Side-chain swaps in a minibinder against a bacterial PPC domain

A phenylalanine, followed in its loop by a serine and a glutamate, marks the binding site on this bacterial PPC domain-containing protein. The starting design, a 64-residue minibinder, lays its first helix across that loop and the neighboring strands.

Target sequence: MTKLTCSEFKTGRCFVGRLPHGKDLITFIEDFCKKASIQMATFSVIGAVSSVTMGAYDQKQQVYVTFTEEAQLEIATCIGNVSLMDGNPVVHAHIVLGDKQGKVTGGHLFSETILFAGEIELQELTGKPLERAYDDTTGLMLWRYRNEP

Starting binder sequence: GKTEPEIEGERMIARLRFEINWAPPGSPRHKRLKRLLARLEALLAAGDDEGLVIAVAESREALQ

This is the structural model for those sequences.
């Protein structure tokens, strides 16, 4: 049988809120989670940004290719999770943005993405938190399961 | 209020911290980004706006 590599969690606290104007989207969520003692979560964001930094992973070179764009863009969707890296909450998120003509762009979300306005739904997950660690095969910071070496 | 170099410096510091978190530990890139971060933090603490403009530009080039 094919087995999914996963850990079971239960739902914890749910937060519905307004993100602050002018703040970095990623660092605000990470700081909120640290202050609220949230180690594991899923979240979604809608709203608008005044700038975005995003990119895509070059699988051969094992690096992100990124860009920063200062523009008025709608957050059509931003989906992410929070887990631990070296014991601190870190955000992994992807974003889809629309311009005034409805043209969309999207990718892996990076810091240096500045909120104009945002609404977040964040669902805390309770259980043994997942830790991200460097994976030699992909070059990515992946969740470590069981007693991996 | 904060000057434009201070705002851009803070934004670049946040960007570098993110890049460091997701860089291979101990790699040349990881080490280079940590040096850039330390320099920006020192310049911001010193209020050295001219230094910040230069260091932000160097950091942006390193991230290309």
């Amino acid at each position: 049988m094919t087995k999914l590599t996963c850990s079971e969690f239960k739902t914890g606290r749910c937060f519905v809120g307004r993100l602050p104007h002018g703040k970095d989207l990623i660092t605000f969520i990470e700081d909120f989670c640290k202050k609220a003692s949230i180690q594991m979560a899923t979240f979604s964001v809608i709203g608008a940004v005044s700038s975005v930094t995003m990119g895509a992973y070059d699988q051969k070179q094992q690096v992100y290719v990124t860009f920063t764009e200062e523009a008025q863009l709608e957050i059509a969707t931003c989906i992410g999770n929070v887990s631990l890296m070296d014991g601190n909450p870190v955000v992994h998120a992807h974003i889809v943005l629309g311009d005034k003509q409805g043209k969309v762009t999207g990718g892996h979300l990076f810091s240096e993405t500045i909120l104009f306005a945002g609404e977040i739904e964040l669902q805390e997950l309770t259980g043994k938190p997942l830790e991200r660690a460097y994976d030699d095969t992909t070059g990515l910071m992946l969740w470590r399961y069981r007693n991996e070496p | 209020g904060k000057t434009e170099p201070e705002i851009e410096g803070e934004r670049m510091i946040a960007r570098l911290r993110f890049e460091i978190n997701w860089a291979p530990p101990g790699s040349p890139r990881h080490k280079r980004l940590k040096r850039l971060l330390a320099r920006l933090e020192a310049l911001l603490a010193a209020g050295d706006d001219e230094g910040l403009v230069i260091a932000v530009a160097e950091s942006r080039e390193a991230l290309q």

All structures and effects described here come from computation, not from experiment. Each candidate is made from the best design so far, called the parent, and compared with it.

(1) The first candidate combines M12H and E19Y in binder helix 1, where M12 grazes target E112 and E19 rests against target F110. For this variant, binding to the target probably deteriorates. No reliable bound arrangement emerges, so neither swap can be singled out. The starting design remains the parent.

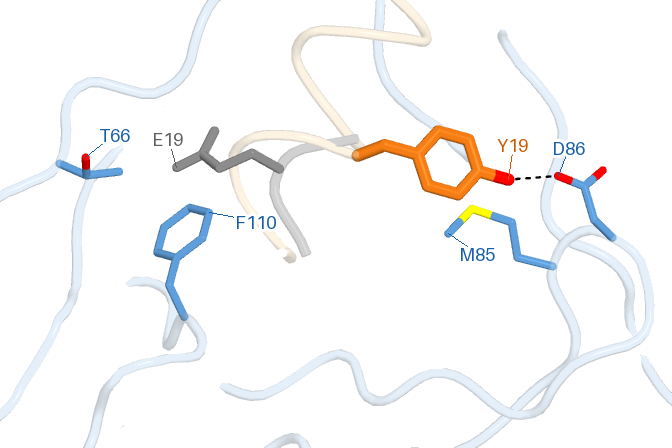
E19Y near target T66, M85, D86 and F110, with the old side chain in gray, the new one in orange and target residues in blue. Each close-up shows one of several predicted models, with close polar atoms joined by dashes; the text counts only contacts that most of the models share.

(2) R11E and F18Y also fall in helix 1, where R11 lies against target I114 and F18 nestles among target I26, F110 and S111. In silico, affinity is on par with the parent's. Y18 keeps the ring's contacts and adds hydrogen bonds to target H108 and the L109 backbone, while E11 still touches I114 but brings a negative charge close to target E112. A gain and a penalty may be cancelling, and the pair is not kept.

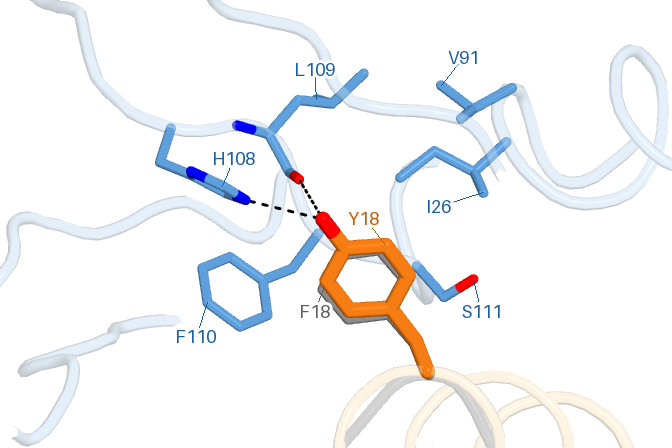
F18Y among target I26, H108, L109, F110 and S111.

(3) R15D replaces a helix 1 arginine that touches target T53, hydrogen-bonds to T66 and T68, and forms a salt bridge with E112. With R15D installed, the design is expected to be an inferior binder. It adopts no dependable pose. Aspartate is probably too short to reach the threonines, and its charge would repel E112. The parent stands.

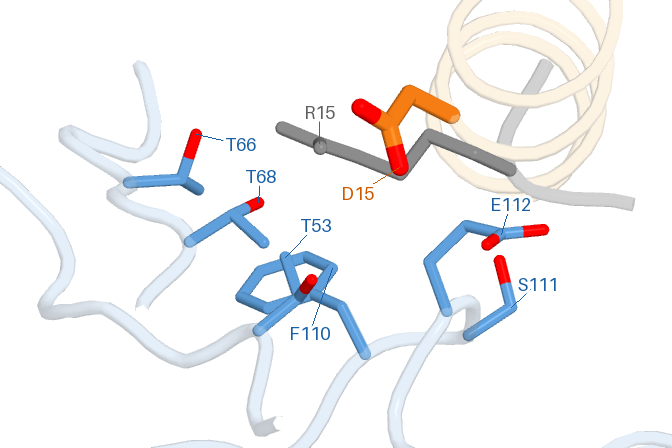
R15D beside target T53, T66, T68 and E112.

(4) F18Y is now made alone, on the ring that contacts target I26, F110 and S111. Applied to the parent, it is predicted to favor binding strongly. The hydrogen bonds to target H108 and the L109 backbone reappear, although binder A14 loses its backbone hydrogen bond to target S111. Tyrosine seems to suit a pocket that offers both nonpolar surface for a ring and polar partners for a hydroxyl. The result also implies that R11E offsets this gain in candidate 2. F18Y is carried forward.

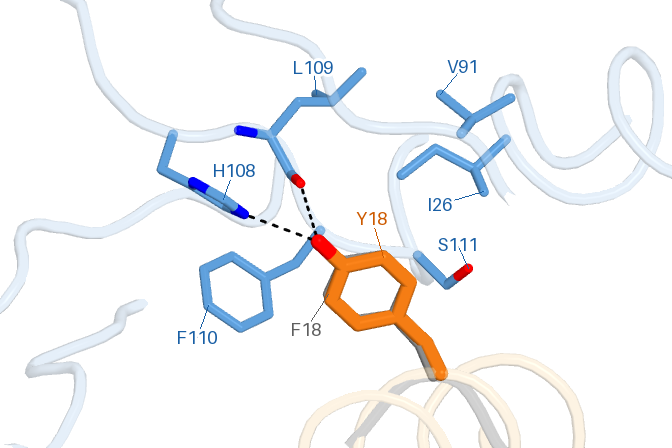
F18Y with target I26, H108, L109, F110 and S111.

(5) R60N alters a helix 3 arginine that, like binder R15, forms a salt bridge with target E112. Its computed effect is to reduce binding sharply. N60 makes no lasting contact with the target, presumably because it lacks both the reach and the charge to engage E112. R60 is retained.

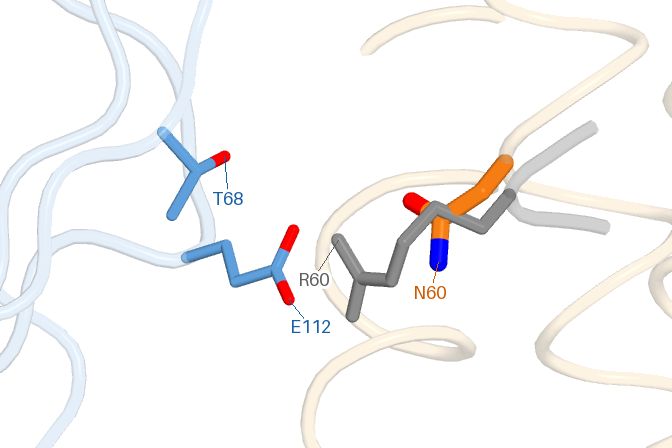
R60N near target T68 and E112.

(6) Y18H shrinks the ring that sits against target I26, F110 and S111 and hydrogen-bonds to H108 and the L109 backbone. Binding of this variant probably weakens. H18 keeps I26, F110 and the L109 bond but loses S111 and H108, and binder W22 trades contact with target M85 for H108. Histidine apparently fills the pocket and reaches its polar partners less completely, so Y18 stays.

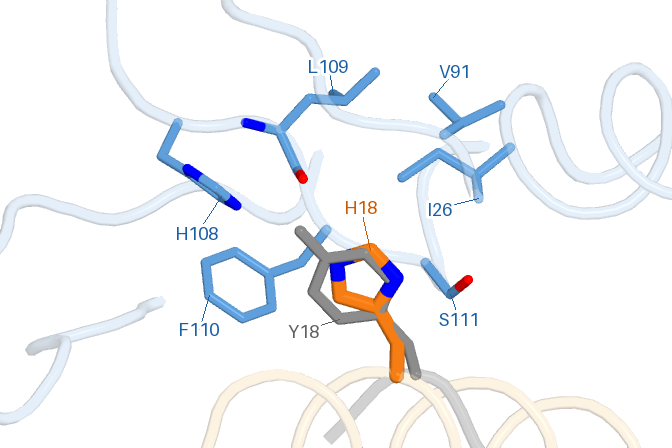
Y18H among target I26, H108, L109, F110 and S111.

(7) R15L is paired with P25S. In the parent, R15 hydrogen-bonds to target T66 and forms a salt bridge with E112, while P25, in the loop after helix 1, leans on target Y134. Modelled affinity declines steeply, and no credible complex is obtained. Leucine cannot make arginine's polar contacts and serine may loosen the loop, but their shares are unresolved. Both swaps are dropped.

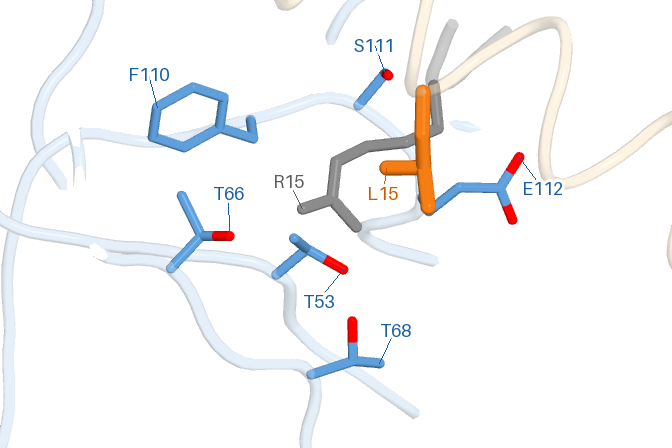
R15L beside target T53, T66, T68 and E112.

(8) Y18M and P25V change the tyrosine in the pocket by target F110 and the proline against target Y134. With both installed, the design is predicted to be a much poorer binder. Its placement on the target is uncertain. Losing the ring and hydroxyl at position 18 is a plausible cause, though P25V may contribute. The parent is unchanged.

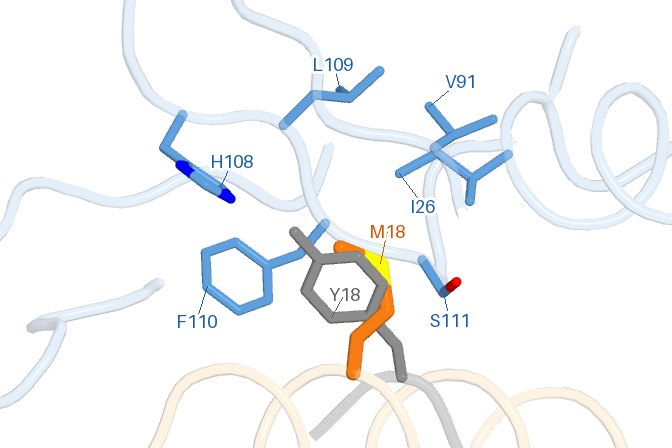
Y18M near target I26, H108, L109 and F110.

(9) Y18E puts an acid in place of the ring that contacts target I26, F110 and S111 and bonds to H108 and L109. The swap heavily disfavors binding in the model. E18 touches F110 and hydrogen-bonds to S111, as does the backbone of binder R15, but the I26, H108 and L109 contacts vanish and binder W22 leaves target M85. The new bonds seem a poor exchange for a ring in a partly nonpolar pocket, and the candidate is discarded.

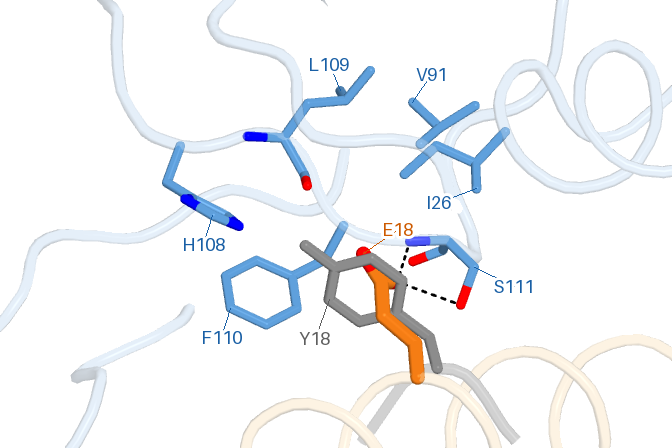
Y18E among target I26, H108, L109, F110 and S111.

(10) A14P and N21L lie in helix 1, where A14 skims target D24, T27 and S111 and N21 has some contact with target M85. Together they are predicted to leave binding about as it is. P14 remains peripheral, and L21 settles against M85 and V90. Binder R11 leaves target I114 for S51, E70 and E112, while Y18 loses its hydrogen bonds. Proline may distort the helix and offset the added contacts. Neither swap is kept.

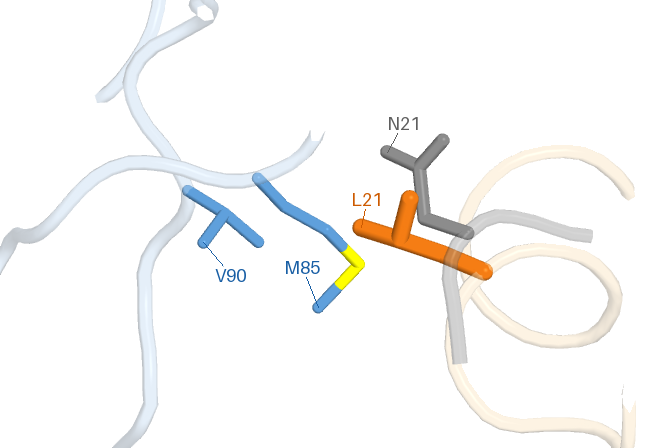
N21L next to target M85 and V90.

(11) Y18A and E19R replace the pocket tyrosine and its neighbor, both in contact with target F110. For this pair, binding probably deteriorates. The binder docks differently, with A18 against target Y134 and M141, and R19 touching M141 and forming a salt bridge with D86. Removing the ring may release the original pose, although the new charge could also drive the move. The parent stands.

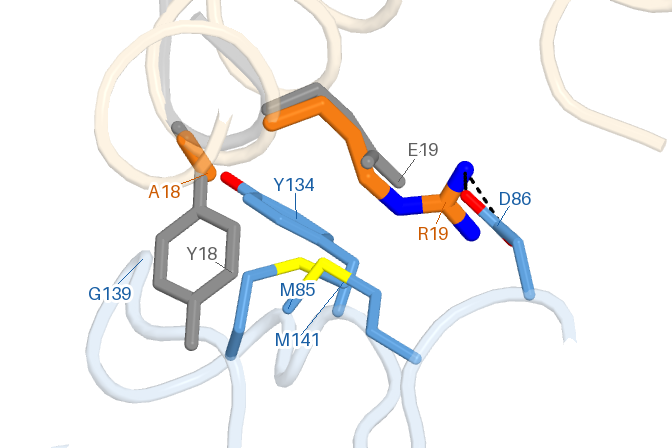
Y18A and E19R near target D86, Y134 and M141, with the old binder laid onto the new pose.

(12) E8R reverses a helix 1 charge that lies close to the like charge of target E112, and P24K replaces a loop proline resting on target Y134. In silico, affinity improves over the parent's. R8 forms a salt bridge with target E70, and K24 maintains the Y134 contact. Turning repulsion into attraction is the likelier explanation, but neither swap is tested alone. Both are carried forward.

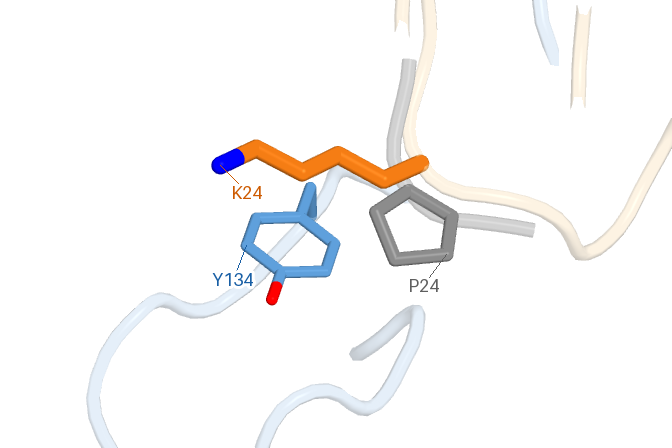
P24K against target Y134.

(13) Y18F removes the hydroxyl that bonds to target H108 and L109, and R60E reverses the charge of an arginine paired with target E112. The resulting design is expected to be a far inferior binder. F18 keeps its packing without the hydrogen bonds, and E60 has no stable partner. Binder N21 gains contact with target M85 while W22 loses V90. Candidates 4 and 5 suggest that both swaps cost something, and neither is kept.

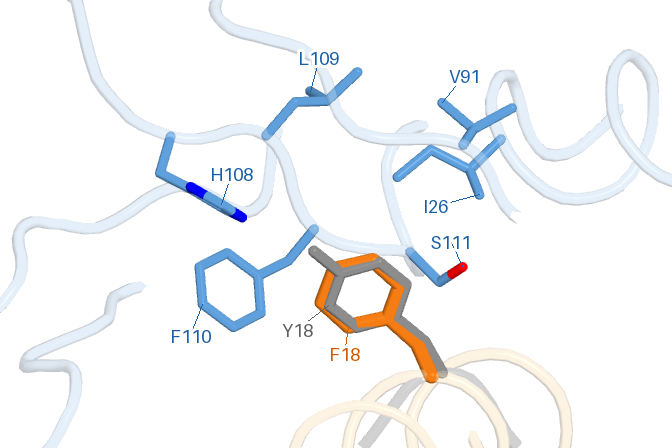
Y18F among target I26, H108, L109, F110 and S111.

(14) A14N enlarges the alanine bordering target D24, T27 and S111, and R60L replaces the helix 3 partner of target E112. Applied to the parent, they are predicted to disfavor binding. N14 rests on T27, but L60 does not engage the target. Binder R15 and Y18 gain hydrogen bonds to target T68 and the V91 backbone, respectively, and N21 meets M85 as W22 leaves V90. The missing salt bridge probably outweighs these additions, and the parent is retained.

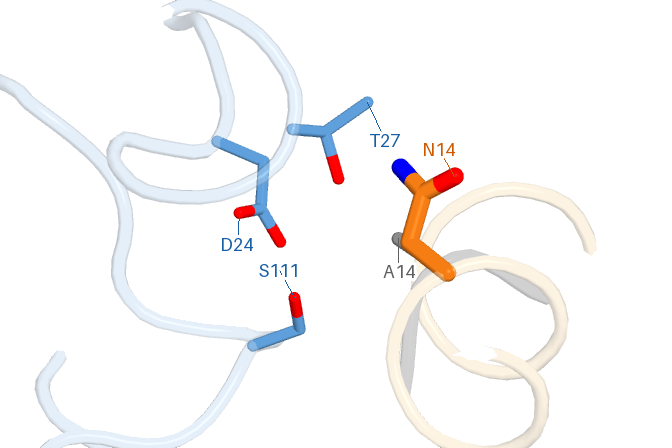
A14N beside target D24, T27 and S111.

(15) R8L replaces the arginine paired with target E70, and Y18I replaces the tyrosine bonded to target H108 and L109. The computed effect is to reduce binding. L8 makes no persistent contact, and I18 touches I26, F110 and S111 without hydrogen bonding. Binder R15, E19 and N21 gain contacts with target T68, T66 and M85, respectively, but W22 loses M85 and V90. Nonpolar side chains seem unable to replace the lost polar interactions, though the two costs cannot be separated. Both swaps are dropped.

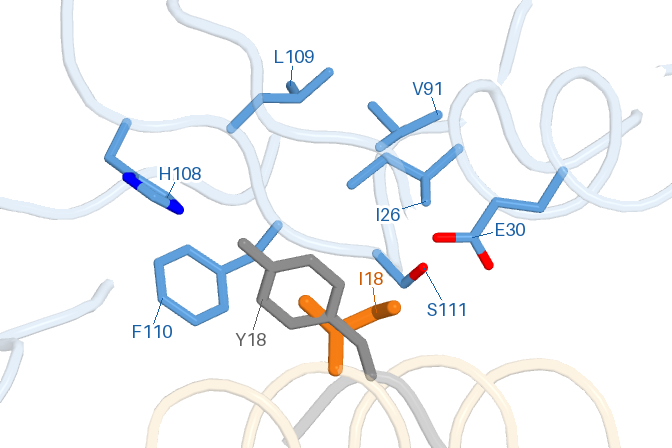
Y18I among target I26, H108, L109, F110 and S111.

(16) N21A trims a helix 1 residue that only brushes target M85, V90 and M141, and H30Q changes a helix 2 residue with no regular target contact. For this variant, binding probably improves. A21 still grazes M85 and M141, and Q30 remains uninvolved, so the contacts do not explain the gain. Alanine's preference for helices may help. Both swaps are kept.

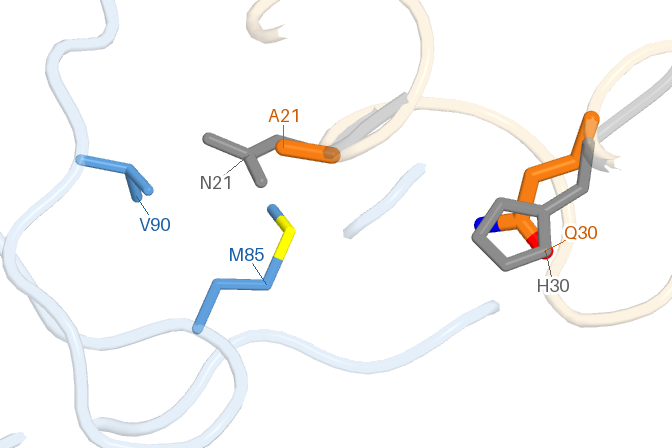
N21A and H30Q, with target M85 and V90.

Candidate 16 is the best design overall, carrying E8R, F18Y, N21A, P24K and H30Q. Its interface is modelled with confidence, and it is predicted to bind far better than the starting design.

Final binder sequence: GKTEPEIRGERMIARLRYEIAWAKPGSPRQKRLKRLLARLEALLAAGDDEGLVIAVAESREALQ

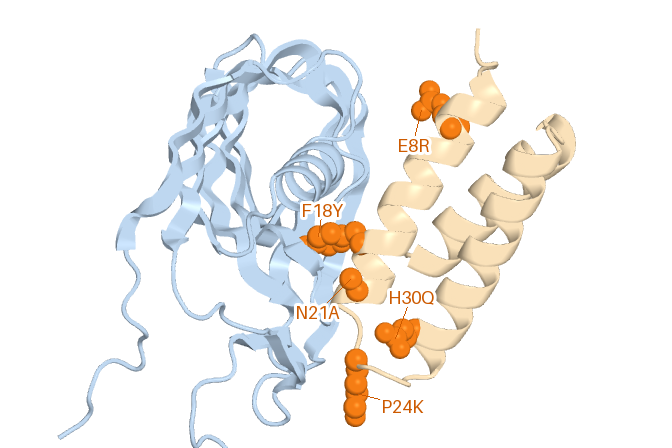
The final complex, with the target in pale blue, the binder in pale orange and side chains that differ from the start as orange spheres.

Above all, the predictions favor tyrosine at binder position 18, with its ring against target I26, F110 and S111 and hydrogen bonds to H108 and the L109 backbone. Phenylalanine, histidine and glutamate each do worse there, as do the paired swaps introducing methionine, isoleucine or alanine.

They also favor long, positive side chains facing the target's acidic patch: R15 and R60 at E112 and, less certainly, R8 at E70. Acids at binder positions 8, 11 and 15 are best avoided, as is loss of the arginine at 15 or 60.

Binder W22, never swapped, covers target M85, V90, H92, R132 and M141, which suggests a need for a large aromatic side chain. Binder E19 against target F110, and K24 and P25 against Y134, complete the interface, although these positions are only tested alongside other swaps. Alanine appears sufficient at position 21, and extra peripheral contacts do not seem to compensate for losing the pocket tyrosine or the salt bridges.